# Mutating a minibinder against a Clostridium acyl carrier-related protein

The target is the peptide maturation system acyl carrier-related protein from Clostridium.

Target sequence: MITDLTLKDEKLKKIFCDRFKIESKFWNEDNAKAHLLSSTIGLAPRDLIYLLFDVEKEFDIKIEDKYIVSGEFCSFNNIKNIILEQLNTEEN

Starting binder: SREERTRRIKPLLSAAIGVVIAELLEKSPKTEEERERLKEIVKKLYEESEKDVEDILKDLEKQ

Backbone model:
Amino acid sequence: MITDLTLKDEKLKKIFCDRFKIESKFWNEDNAKAHLLSSTIGLAPRDLIYLLFDVEKEFDIKIEDKYIVSGEFCSFNNIKNIILEQLNTEEN
Amino acid sequence: SREERTRRIKPLLSAAIGVVIAELLEKSPKTEEERERLKEIVKKLYEESEKDVEDILKDLEKQ
């Protein structure tokens, strides 16, 4: 049975593909850990703002400011974990 | 809300720029040419962030 993590993973990959034209195959283990603003991924600061709002829209969540201020909204894996935390909090 | 999203943009951009600067500094520029190049990149990032705030607000108002 496909888990919530797998479904969220595919949905997040679609956001990156639609917004930034980054193909799903790009997100290997190393790239999924890499900071989005690093040269490995190469997004600009403004890209993170569009990404934040895309994620909130597609997952129907509000990402708390603490994740943004702390810098945790910074990599594919971290964002996926933030999404899961926000969904569990709002569902429970 | 749209008002809260508008309020969030500046701190997010500032945090993101700080991360980019930290990444560039971790590469440890060794020559004066590399240091000057870093200064120009940092200057450009701050200049673009001011324009980006206005552009992003306009885009969000259209959505």

All structures and binding effects here are predictions, and none has been measured.

## What do Arg8 to Lys, Glu23 to Met, Lys27 to Gln and Asp52 to Trp do?

The predicted effect is neutral, so the starting binder remains the parent sequence, the best design so far. Lys8 keeps a salt bridge to target Glu56 but loses the one to Asp65, and Trp52 gives up a bridge to target Arg46. New packing, including Met23 against target His35 and Leu37, may compensate.

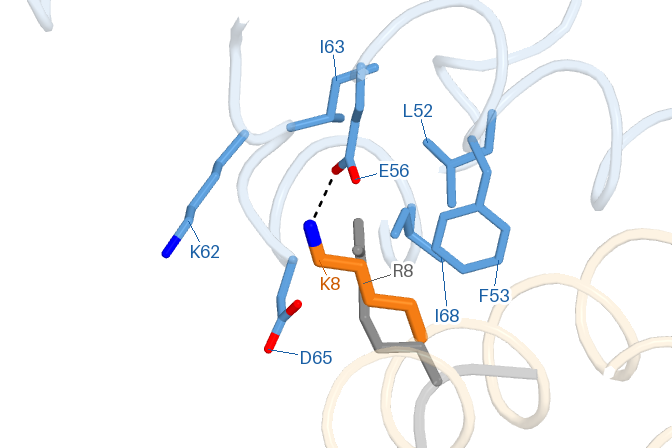
Arg8 to Lys near target Glu56 and Asp65, with the old side chain gray, the new one orange and target residues blue. Here and below, any dashes link polar atoms that lie close in one sampled model; a bond that most other predictions lack is treated as absent in the text.

## What about Ile9 to Val, Leu12 to Val, Leu13 to Ala and Ile17 to Phe?

This variant has a negative predicted effect and no reliable bound structure. The original residues, all on the binder's first helix, cover target Pro45, Ile49, Phe53 and Ile68. Shrinking three of them probably weakens that hydrophobic face.

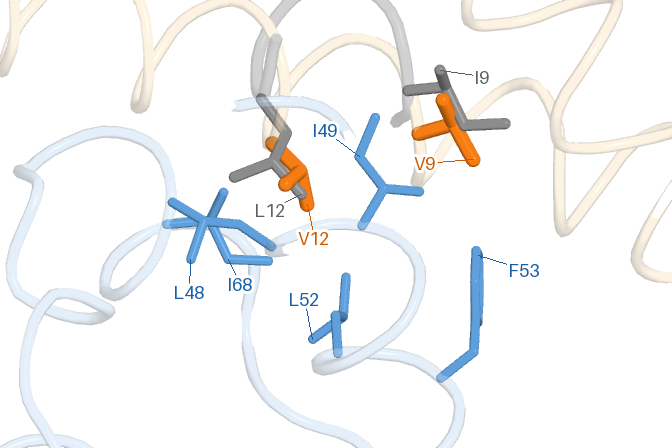
Leu12 to Val and Ile9 to Val near target Ile49, Phe53 and Ile68.

## How do Glu23 to Ile and Leu60 to Phe fare?

The predicted effect is strongly positive, and both mutations enter the parent sequence. Where Glu23 only grazed target Ser38, Ile23 rests against His35 and Leu37. On the binder's second helix, Phe60 keeps the contact with target Phe53 and adds Tyr50. Either nonpolar addition could account for the gain.

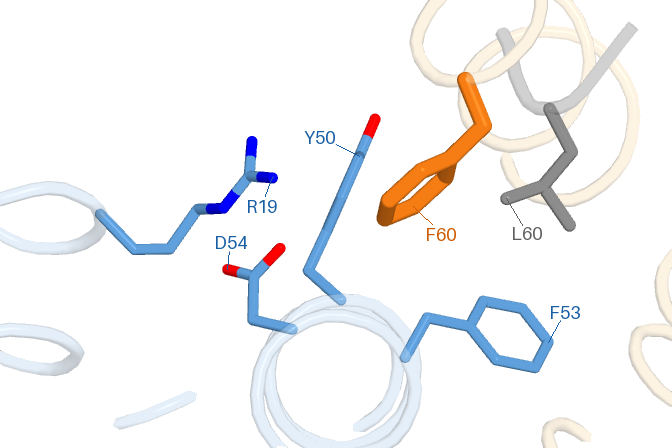
Leu60 to Phe beside target Tyr50 and Phe53.

## What follows from Ile23 to Asn and Phe60 to Tyr?

Together they have a negative predicted effect. Polar Asn23 loses hold of target His35 and Leu37, while Tyr60 still meets both target rings, making position 23 the likelier cause.

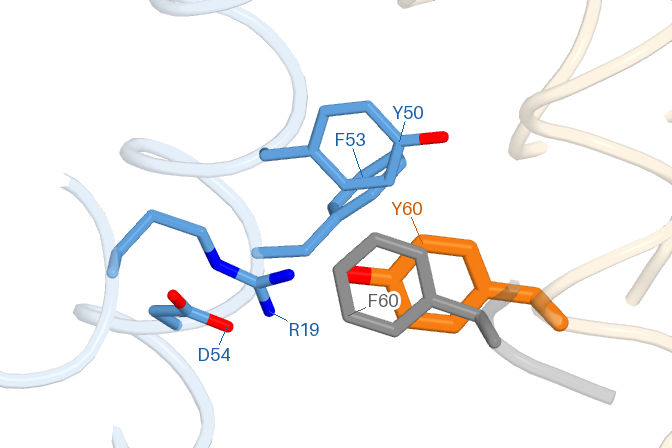
Phe60 to Tyr beside target Tyr50 and Phe53.

## What happens with Arg5 to Lys, Leu12 to Ser, Leu13 to Tyr and Leu45 to Lys?

The predicted effect is strongly negative, and the binder's placement becomes uncertain. Small, polar Ser12 may poorly replace a leucine lying against target Ile68, and Tyr13 may crowd Pro45 and Ile49. The mutations' separate roles are unknown.

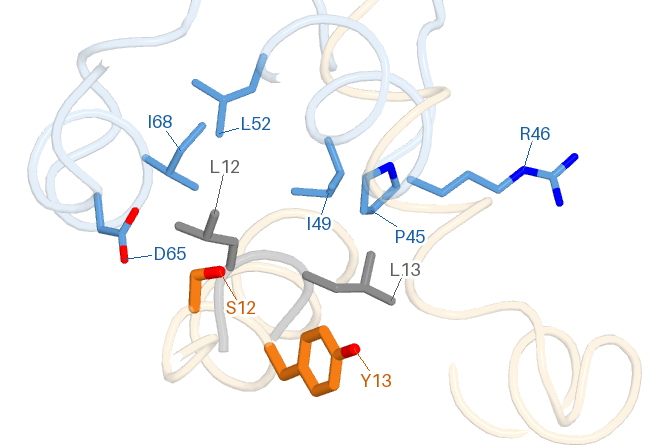
Leu13 to Tyr and Leu12 to Ser, overlaid on the parent's pose near target Pro45, Ile49 and Ile68.

## And Arg8 to Glu, Ala16 to Val, Ile17 to Leu and Gln63 to Met?

For these the prediction is strongly negative, with no dependable complex. Arg8 paired with target Glu56 and Asp65, which would plausibly repel a glutamate. Binder positions 16 and 17 both met target Pro45, so altered fit there may contribute.

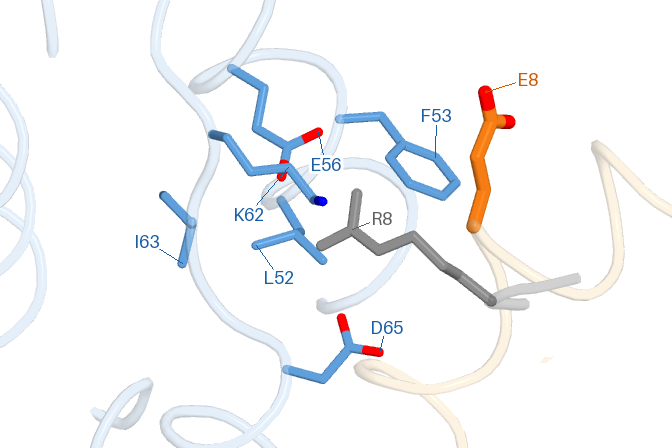
Arg8 to Glu, overlaid on the parent's pose near target Glu56 and Asp65.

## What does Leu12 to Lys do alone?

Its predicted effect is strongly negative, leaving no convincing binding arrangement. Leu12 lay against target Asp65 and Ile68. Despite the nearby acid, this site seems to need hydrophobic bulk, and burying a charge is probably costly.

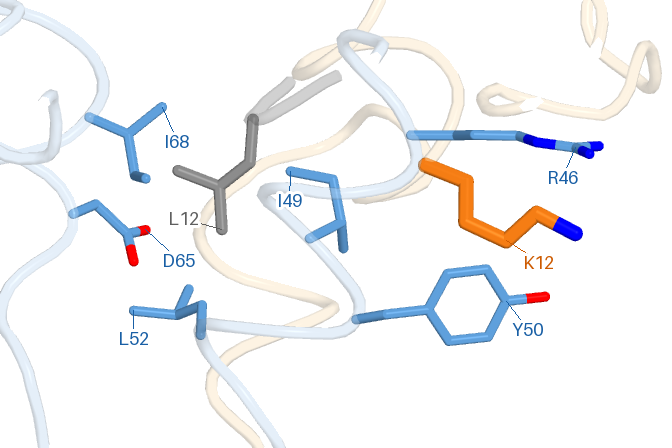
Leu12 to Lys, overlaid on the parent's pose near target Ile49, Asp65 and Ile68.

## What comes of Leu12 to Ala, Leu13 to Ala, Asp55 to Gly and Phe60 to Tyr?

A strongly negative effect is predicted, without a trustworthy docked structure. Two alanines probably cannot fill the space the leucines occupied against target Pro45, Ile49 and Ile68. Glycine may also loosen the binder's second helix.

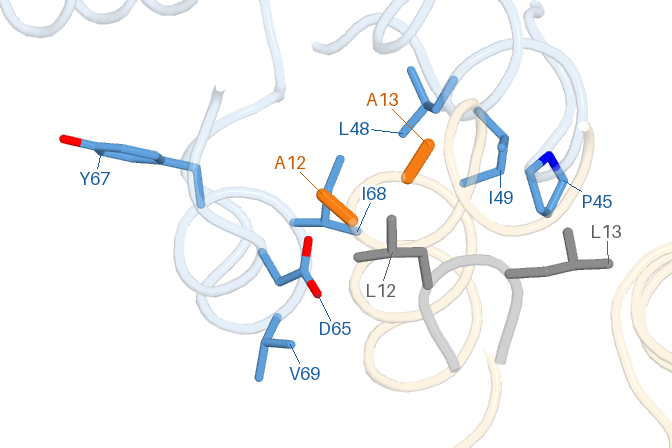
Leu12 to Ala and Leu13 to Ala, overlaid on the parent's pose near target Pro45, Ile49 and Ile68.

## How do Glu4 to Asp and Pro11 to Leu compare with the parent?

The predicted effect is positive, and the parent sequence takes both. Asp4 preserves the salt bridge to target Lys62. Pro11 had no consistent contact, whereas Leu11 reaches target Asp65, Ile68 and Val69, and removing proline may steady the helix. Binder Arg7 also takes over the Asp65 bridge from Arg8.

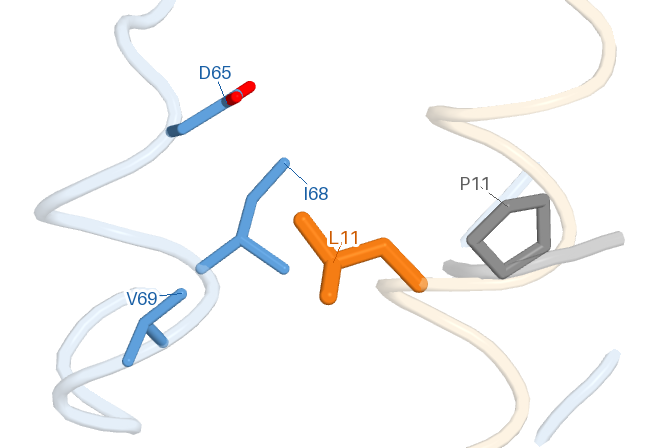
Pro11 to Leu beside target Asp65, Ile68 and Val69.

## What about Leu11 to Ile with Asp52 to Trp?

Here the predicted effect is strongly negative. Ile11 retains only target Ile68, and Trp52 loses the salt bridge and most contact with target Arg46. Trp52 appeared earlier in a neutral variant, which casts suspicion on Ile11 without isolating it.

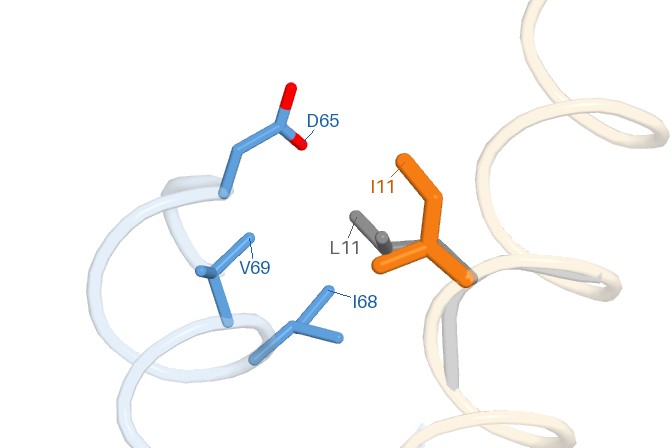
Leu11 to Ile beside target Asp65, Ile68 and Val69.

## Does Thr6 to Asn matter?

The predicted effect is negligible, and Thr6 stays. Neither side chain makes lasting contact with the target.

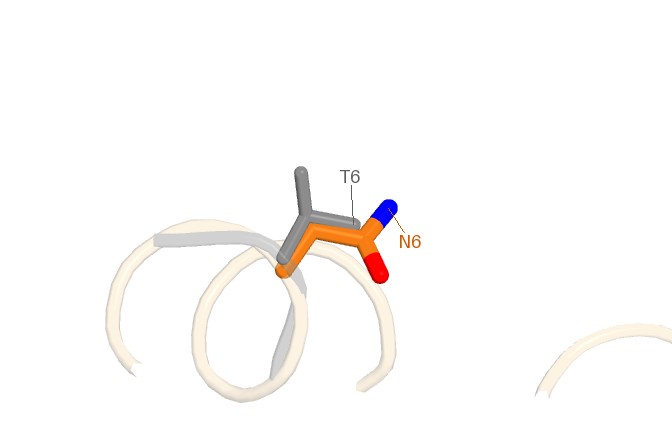
Thr6 to Asn, with no target residue close enough to draw.

## What do Ala15 to Val, Glu48 to Gln, Asp55 to Glu and Phe60 to Tyr bring?

Their predicted effect is positive, and all four join the parent sequence. Tyr60 contacts target Tyr50 and Phe53, whereas Phe60 in this parent reached only Phe53. Glu55 maintains the bridge to target Arg46, Val15 brushes target Ile68 and Gly71, and Gln48 has no regular partner. The added aromatic contact may help, but the credit cannot be divided.

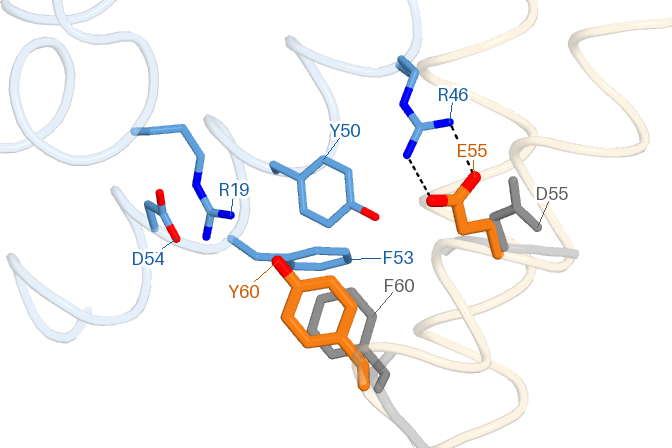
Phe60 to Tyr and Asp55 to Glu near target Arg46, Tyr50 and Phe53.

## What happens with Val15 to Ala and Ile56 to Glu?

The pair is strongly negative in the predictions. Ile56 nestled against target Arg46, Ile49 and Tyr50, but Glu56 keeps only Ile49, and binder Asp59 loses its hydrogen bond to target Tyr50. Position 15 makes slight contact either way, so the new charge on a nonpolar surface is the likelier problem.

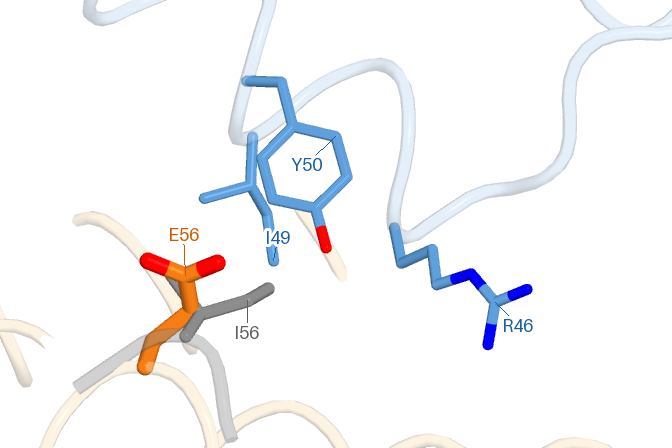
Ile56 to Glu beside target Arg46, Ile49 and Tyr50.

## How does Leu13 to Met fare?

This mutation has a positive predicted effect and is carried forward. Met13 keeps leucine's contacts with target Pro45 and Ile49 and also reaches Arg46. Its flexible, unbranched chain probably fits this surface better.

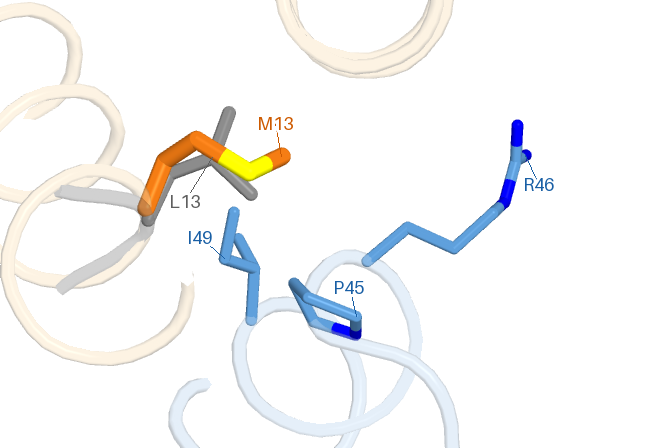
Leu13 to Met beside target Pro45, Arg46 and Ile49.

## What of Arg8 to Leu, Leu12 to Ser, Val19 to Ile and Val20 to Trp?

The predicted effect is strongly negative, and no binding mode is clear. Leu8 cannot form arginine's salt bridge to target Glu56, and Ser12 removes bulk from target Leu48, Ile49, Leu52 and Ile68. Trp20 might also crowd target Pro45.

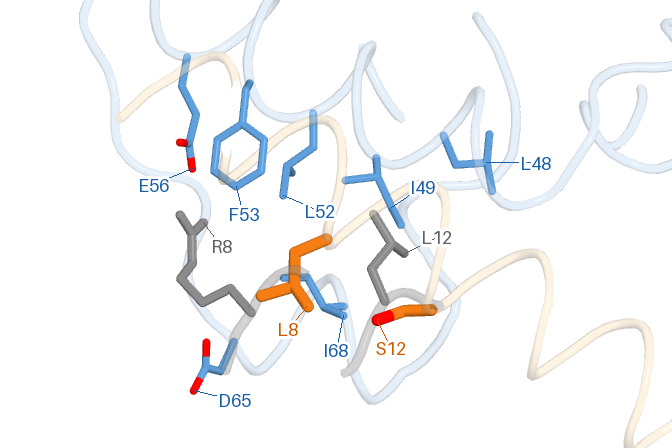
Arg8 to Leu and Leu12 to Ser, overlaid on the parent's pose near target Ile49, Glu56 and Ile68.

## Does Ile17 to Val change anything?

The prediction is essentially unchanged, so Ile17 remains. Valine still meets target Pro45, suggesting that the extra carbon is dispensable.

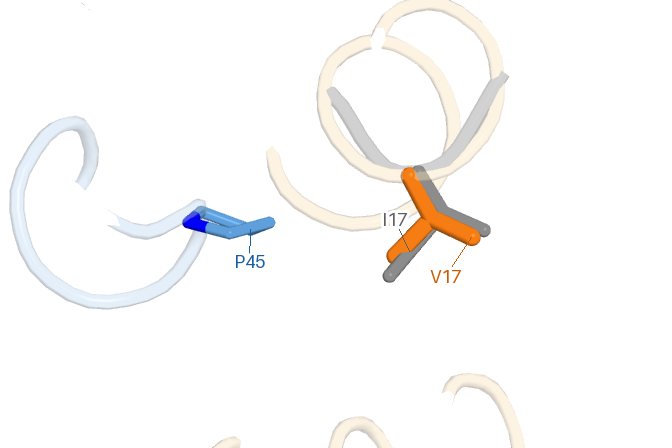
Ile17 to Val beside target Pro45.

## And Ala22 to Lys with Glu55 to Asp?

Their predicted effect is neutral, and neither is kept. Binder position 22 stays clear of the target. Shorter Asp55 loses the bridge to target Arg46, which therefore seems inessential here.

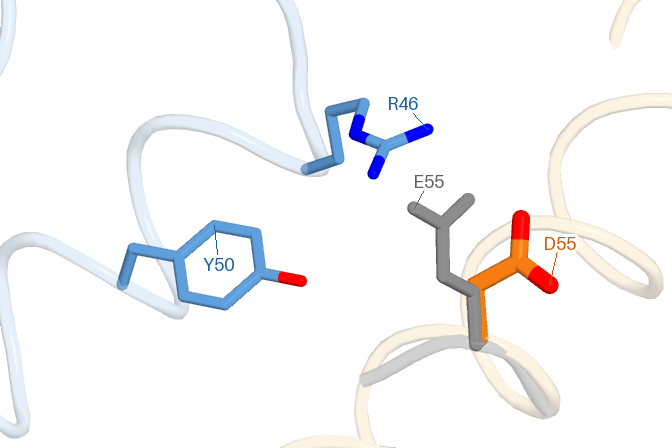
Glu55 to Asp near target Arg46 and Tyr50.

## What do Lys27 to Ala and Ser28 to Ala do?

No appreciable effect is predicted, and the parent sequence stands. These positions, where the binder's first helix runs into a loop, have no stable target contact before or after.

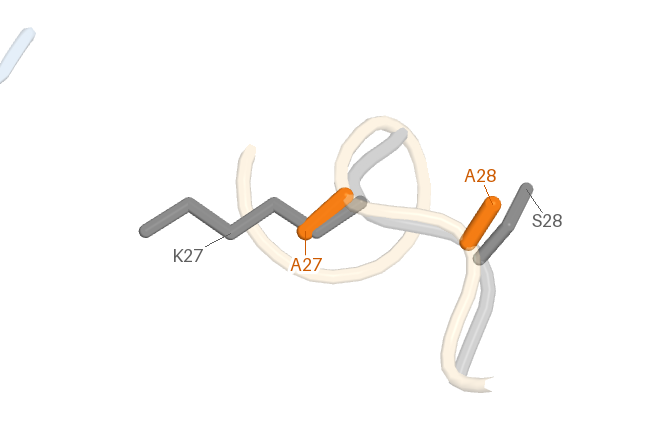
Lys27 to Ala and Ser28 to Ala, with no target residue close enough to draw.

## Which design comes out best?

The variant that introduced Met13 does, with a confidently modelled interface and much better predicted binding than the start. It carries Asp4, Leu11, Met13, Val15, Ile23, Gln48, Glu55 and Tyr60.

Final binder: SREDRTRRIKLLMSVAIGVVIAILLEKSPKTEEERERLKEIVKKLYEQSEKDVEEILKDYEKQ

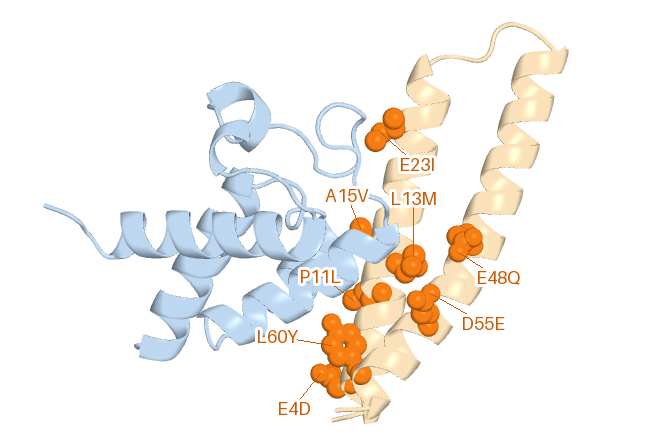
The final complex, with the target pale blue, the binder pale orange and side chains that differ from the start as orange spheres.

## What does this target want from a binder?

The predictions favor a continuous hydrophobic face. Binder Ile9, Leu12, Met13 and Ile56 surround target Ile49, with the clearest evidence for leucine at 12 and methionine at 13. Leu11 extends this face to target Ile68 and Val69, and Ile23 to Leu37. An aromatic residue at binder position 60 suits target Tyr50 and Phe53.

Around that face, the models favor complementary charges: binder Arg7 and Arg8 toward target Asp65 and Glu56, an acid at binder position 4 toward target Lys62, and acids near target Arg46, although individual bridges can be spared.

They disfavor charge at binder position 12 and, judging from combined mutations, small residues at 12 and 13, acids at 8 and 56, isoleucine at 11 and asparagine at 23.